# Fitting a minibinder to a DUF4287 protein

The binder covers a mostly helical surface of a bacterial DUF4287 domain-containing protein. A methionine, two tyrosines and several small alanines and glycines make up much of this patch, with a histidine and lysines around it. The binder is an 80-residue helical miniprotein.

Target sequence: MSFQAYLNTIKSKTGKGPQDFRKQAEEKGLTQNGELKSSTKAGDIVKWLKDDYELGHGHAMAIYALLKGIKNEDSE

Starting binder sequence: DKQMQKFFKFFKELFESFFGEDDFSAEQILFFIEFYDQLSPEQREQLDEQMDEYFEKKDDNPEVYKRMIKFLKKIEKSLA

Every effect reported here rests on a computer's assessment of a predicted interface, so neither structures nor outcomes are measured. Each variant is made from, and compared with, the best design so far, called the template. Changes are always in the binder.

## 1. What does Phe18Tyr + Glu21Arg + Asp22Tyr + Ile33Val do?

Result: This variant is expected to reduce affinity, so the template stays. Tyr18 leaves target Ala42 and Gly43 for Val46 and Met61, and hydrogen-bonds to target His57. The shorter Val33 keeps its packing partners but loses a backbone hydrogen bond to target Tyr6. Binder Tyr36 also parts from Tyr6, and Asp37 loses its bond to target Met1. Arg21 and Tyr22 make no lasting contact. The looser hold around Tyr6 may be the cost.

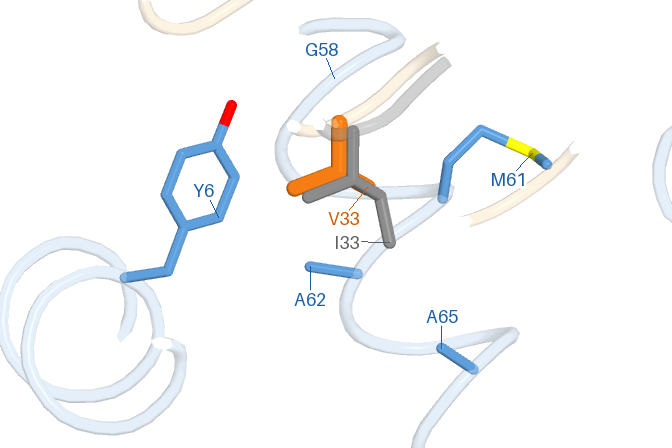
Ile33Val beside target Tyr6, Met61 and Ala62, with the old side chain gray, the new one orange and target residues blue. Here and below, any dashes link polar atoms that lie close in one sampled model; the description keeps to bonds found in a majority of the models.

## 2. How does Phe18Leu + Asp23Trp + Tyr36Asp + Asp48Leu fare?

Result: Affinity is expected to fall sharply, and the template is kept. The variant cannot be placed reliably, so only the old contacts offer clues. Trp23 cannot form the salt bridge Asp23 makes with target Lys68, and Leu48 has no side-chain group to bond to the target His57 backbone. Asp36 puts a charge where a ring lay against target Tyr6 and Gly58. Any of these could contribute.

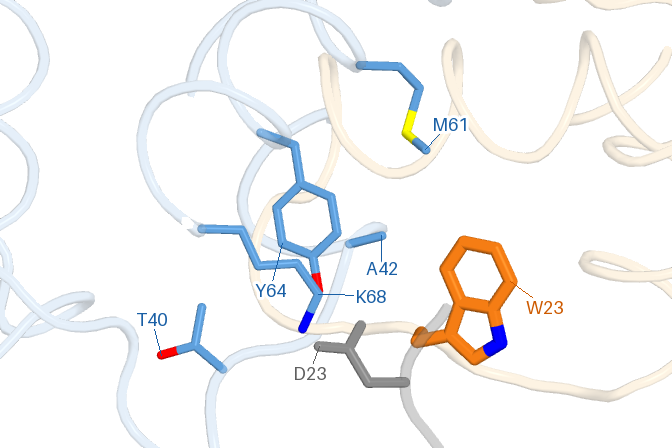
Asp23Trp, laid onto the template's pose, near target Tyr64 and Lys68.

## 3. What comes of Gly20Asp + Glu21Gly + Ile29Val?

Result: Expected affinity is about the same, and the changes are not kept. Binder loop positions 20 and 21 at most graze target Lys41, before or after. Val29, in the second helix, still rests on target Met61, Tyr64 and Ala65, and trades Lys68 for Ile70. This nonpolar site seems to accept either branched side chain.

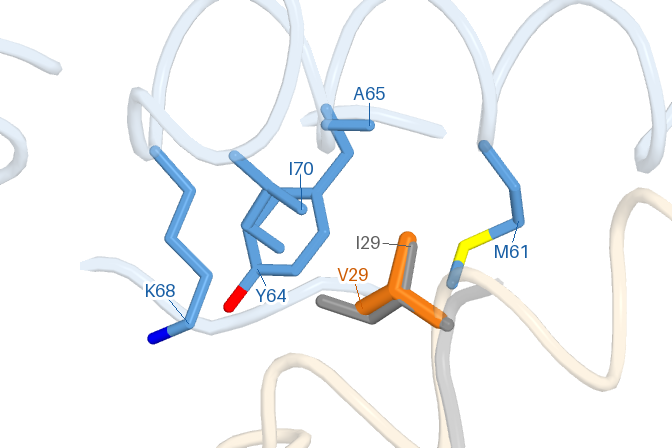
Ile29Val among target Met61, Tyr64, Ala65, Lys68 and Ile70.

## 4. What is the effect of Asp37Gln + Asp48Glu + Phe55Gln?

Result: A large reduction in affinity is expected, leaving the template in place. No dependable binding pose emerges. In the template, Asp37 bonds to target Met1 and Tyr6, while Asp48 and Phe55, in the third helix, both engage target His57. Lengthening one and making the other polar may disturb that histidine's surroundings, but the three changes cannot be separated.

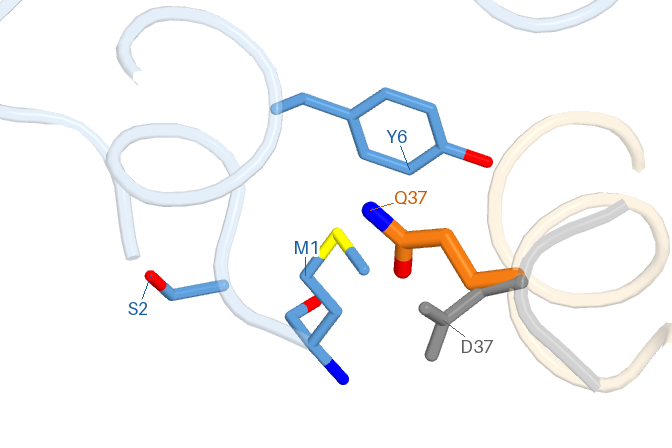
Asp37Gln, laid onto the template's pose, near target Met1, Ser2 and Tyr6.

## 5. How does Phe32Tyr + Tyr36Phe + Phe55His compare?

Result: These changes are expected to reduce affinity and are dropped. Tyr32 stays against target His57 and Met61 but leaves Gly58, while Phe36 keeps the old ring's partners. His55 no longer holds target His57. Binder Ile33 also loses target Ala62 and its backbone bond to Tyr6, suggesting that small alterations to these rings can unsettle the second helix.

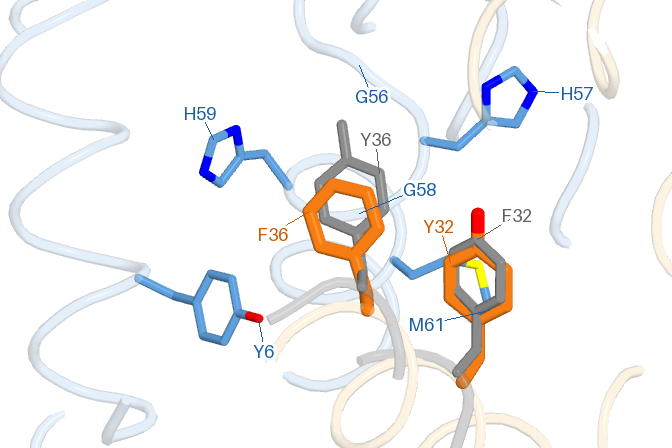
Phe32Tyr and Tyr36Phe near target Tyr6, His57, Gly58 and Met61.

## 6. What does Ile29Val do alone?

Result: It is expected to leave affinity essentially unchanged, so the template stands. Val29 again exchanges target Lys68 for Ile70, and binder Phe55 slips off target His57. Isoleucine's extra carbon appears to be dispensable here.

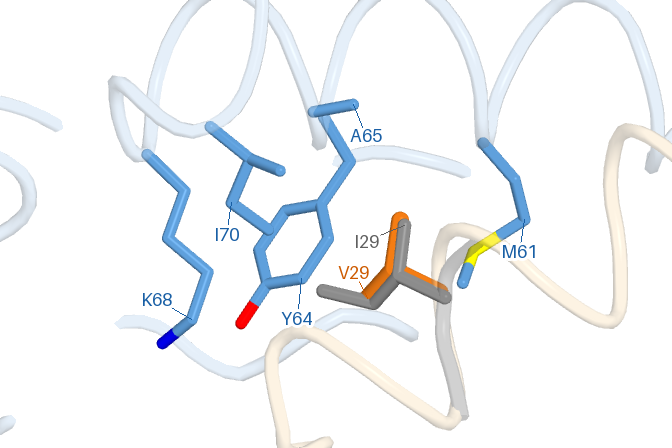
Ile29Val with target Met61, Tyr64, Ala65, Lys68 and Ile70.

## 7. What follows from Phe24Leu + Ile29Val + Ile33Leu + Asp37Gln?

Result: The combination is expected to enhance affinity and becomes the template. Leu24, in the loop, keeps the packing on target Ala42, Met61 and Tyr64 and adds a backbone hydrogen bond to Lys68. Leu33 preserves the contacts with target Tyr6, Met61 and Ala62. Gln37 still lies against target Met1 and Tyr6, without the earlier hydrogen bonds, and binder Phe18 gains target Met61.

The leucines may fit better around Met61, and leucine also suits a helix better than isoleucine. Val29 is neutral alone, so the gain probably involves the other changes.

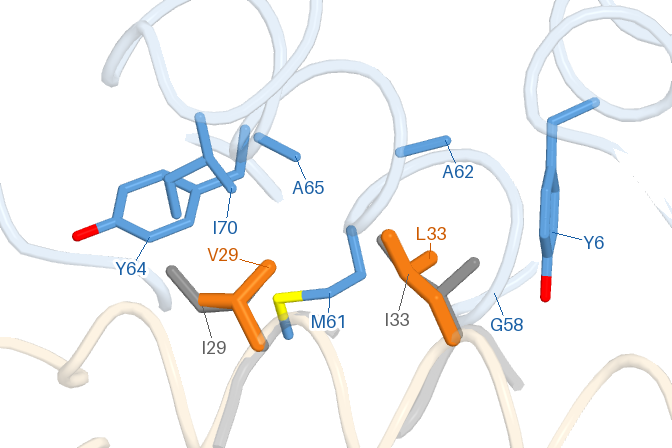
Ile33Leu and Ile29Val against target Tyr6, Met61, Ala62, Tyr64 and Ile70.

## 8. How does Leu14Phe + Phe18Leu + Arg44Gln fare?

Result: Enhanced affinity is expected, and all three changes are carried forward. The large ring effectively moves one turn along the first helix. Phe14 reaches target Met61, which Leu14 did not, while Leu18 keeps only Ala42 of Phe18's four partners. Gln44 merely brushes target His59. A ring can pack well on methionine's flexible, sulfur-containing side chain, and position 14 may offer the better approach.

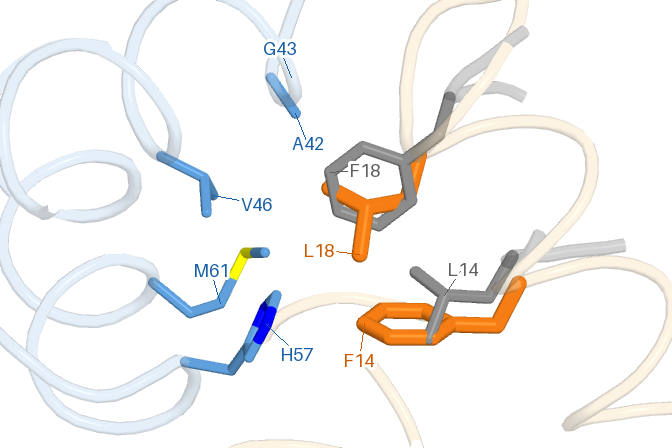
Phe18Leu and Leu14Phe near target Ala42, Val46 and Met61.

## 9. What does Asp23Glu + Ala26Lys + Lys73Glu do?

Result: This set is expected to enhance affinity, making it the new template. Asp23 has by now drifted to only glancing contact with target Lys68. Glu23, one carbon longer, restores the salt bridge, a plausible source of the gain. Lys26 rests on target Ile70 as alanine did, and position 73, in the fourth helix, stays off the target.

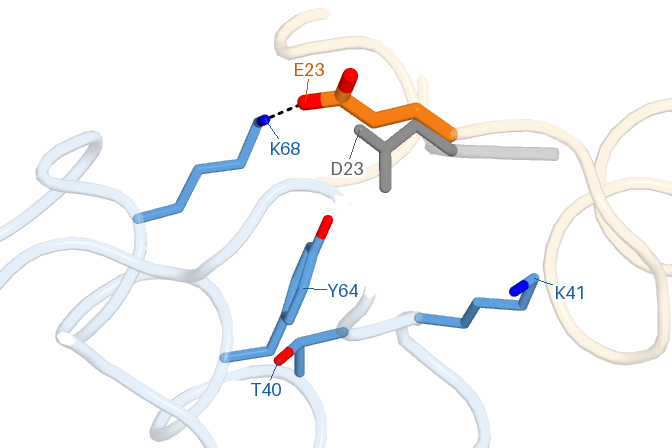
Asp23Glu near target Lys41, Tyr64 and Lys68.

## 10. What comes of Glu21Gln + Phe32Leu + Tyr36Leu?

Result: The variant is expected to reduce affinity greatly and is set aside. Leu32 loses target His57, Leu36 stays on target Tyr6 and Gly58, and Gln21 hardly meets the target. The whole binder shifts: Phe14 and Val29 come off target Met61, and Leu18 off Ala42. New backbone hydrogen bonds evidently do not compensate. The two flat rings may be what seats the helix on this glycine-containing surface.

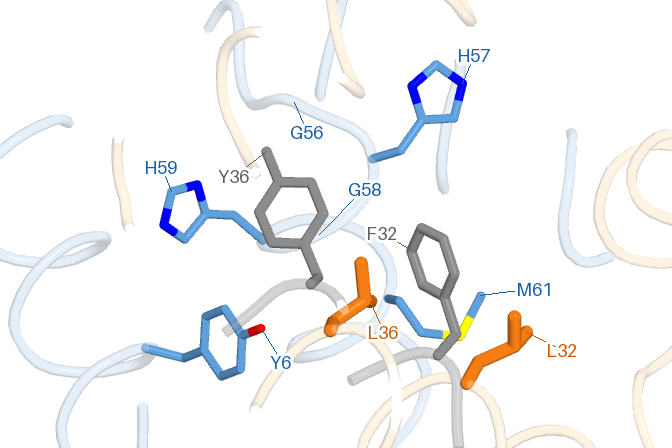
Tyr36Leu and Phe32Leu near target Tyr6, His57, Gly58 and Met61.

## 11. How does Phe19Tyr + Lys26Leu + Asp52Ser compare?

Result: Expected affinity drops, so the template is retained. Ser52, short and uncharged, loses Asp52's salt bridge to target Lys50 and its hydrogen bond to His57. Tyr19 bonds to that histidine instead of packing on it, and Leu26 stays on target Ile70. Binder Leu24 and Val29 also shed contacts. The missing charge pair is one likely cost.

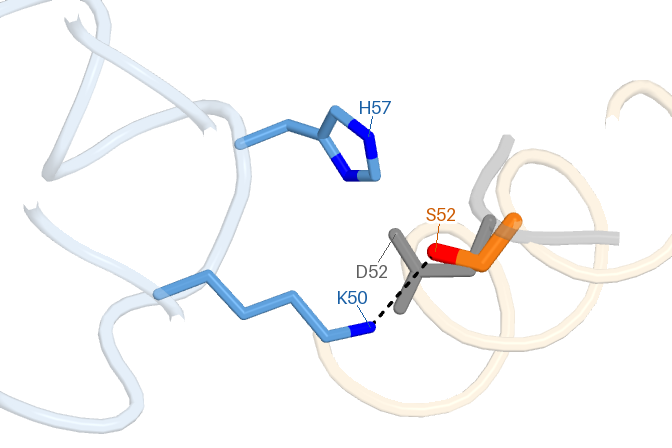
Asp52Ser beside target Lys50 and His57.

## 12. What is the effect of Phe14Gln + Gln37Glu + Gln44Met?

Result: These changes are expected to reduce affinity and are not adopted. Polar Gln14 gives up target Met61. Glu37 bonds to target Tyr6 through the backbone but loses its packing there, along with the bond Gln37 now makes to the target Ser2 backbone. Met44 gains target Gly58, yet binder Leu18, Phe32 and Tyr36 each lose a partner. The thinner packing probably outweighs the additions.

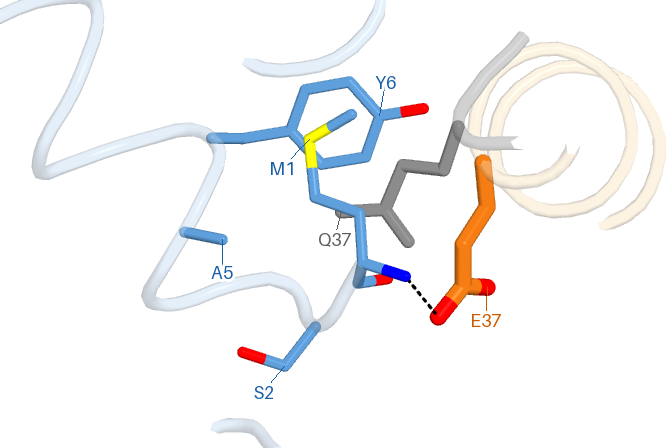
Gln37Glu near target Met1, Ser2 and Tyr6.

## 13. What follows from Leu18Ile + Met51Ala + Glu56Trp?

Result: A reduction in affinity is expected, and the template carries on. Ile18 keeps a backbone hydrogen bond to target Gly43 but moves from Ala42 to Met61. Ala51 is too short to cover target His57 as methionine does, and Trp56 finds no steady partner. Binder Leu24 and Val29 lose target Tyr64 and Ala65, respectively. Either the change at 18 or the one at 51 could explain the decline.

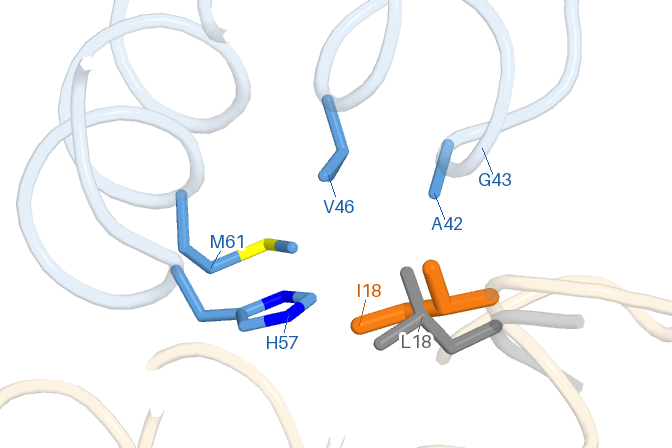
Leu18Ile near target Ala42, Gly43 and Met61.

## 14. How does Glu21Thr + Phe32Tyr + Gln37Met + Asp52Thr fare?

Result: Affinity is expected to be much reduced, so none of these is kept. Thr52 forfeits the bonds to target Lys50 and His57, and Met37 packs on target Ser2 without hydrogen-bonding to it. Tyr32 adds target Gly58, binder Val29 loses target Met61, and position 21 remains peripheral. Losing polar anchors at two separate sites may account for the steep fall.

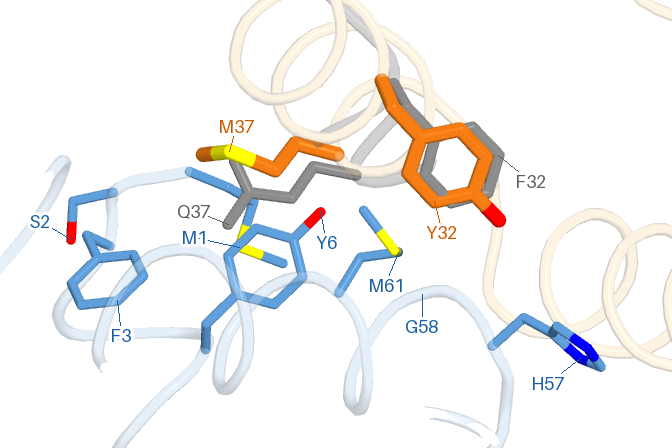
Gln37Met and Phe32Tyr near target Ser2, Tyr6, His57 and Met61.

## 15. What does Leu18Phe do alone?

Result: This change is expected to reduce affinity substantially, and Leu18 stays. Phe18 touches more of the target, adding Val46, His57 and Met61 to Ala42. However, its backbone bond to target Gly43 disappears, and binder Phe14 loses Met61. Earlier templates carry Phe18 next to Leu14, so the likely trouble is two rings competing for the same space.

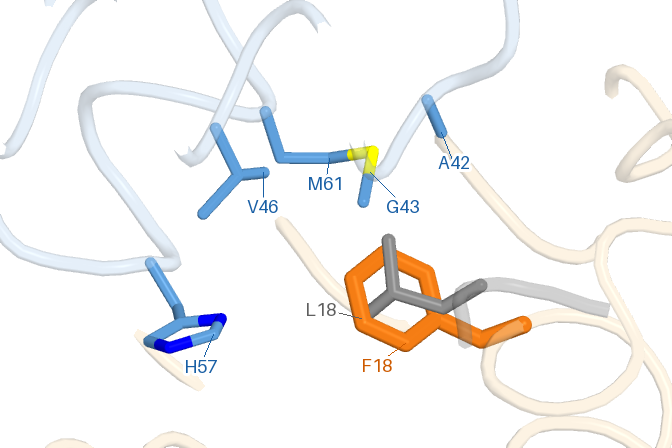
Leu18Phe among target Ala42, Val46, His57 and Met61.

## 16. What does Asn61Asp do alone?

Result: It is expected to enhance affinity and is adopted. This binder loop position makes no steady contact with the target in either form, so the contacts do not explain the gain.

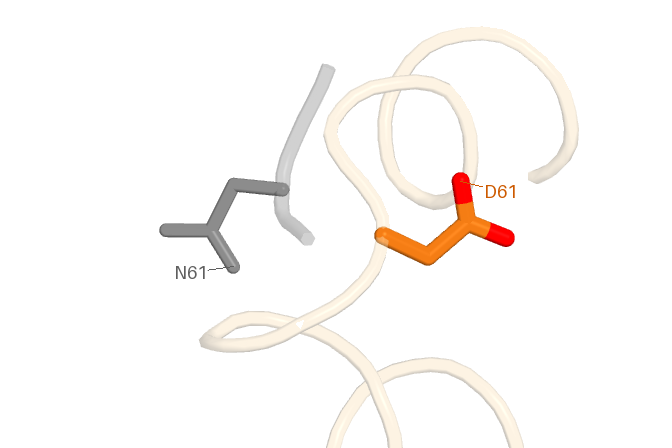
Asn61Asp, with the old binder laid onto the new pose and no target residue near enough to draw.

## What does this target want from a binder?

Variant 16 is the best overall, combining its change with those of variants 7, 8 and 9. Its interface is confidently predicted, and its expected affinity is far above that of the start.

Final binder sequence: DKQMQKFFKFFKEFFESLFGEDELSKEQVLFFLEFYQQLSPEQQEQLDEQMDEYFEKKDDDPEVYKRMIKFLEKIEKSLA

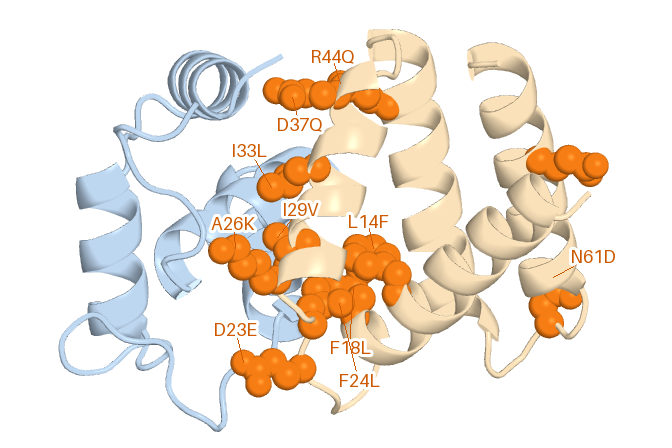
The final complex, with the target pale blue, the binder pale orange and side chains that differ from the start as orange spheres.

The predictions favor nonpolar packing around target Met61, supplied by binder Phe14, Leu24, Val29, Phe32 and Leu33. Beside it, binder Leu18 covers target Ala42. Target Tyr6 takes binder Leu33, the Tyr36 ring and Gln37, whose amide can also bond to the target Ser2 backbone. Binder Lys26, Val29 and Leu30 cover target Ile70.

Around target His57, the favored arrangement pairs nonpolar binder Phe19, Phe32 and Met51 with hydrogen bonds from Asp48 and Asp52. At the edges, it uses acids that reach the target's lysines: binder Glu23 for Lys68 and Asp52 for Lys50.

The clearest thing to avoid is phenylalanine at both binder positions 14 and 18. The predictions also disfavor variants that remove the rings at 32 and 36, shorten Met51 or replace the acids at 48 and 52, although those changes are only seen in combination with others.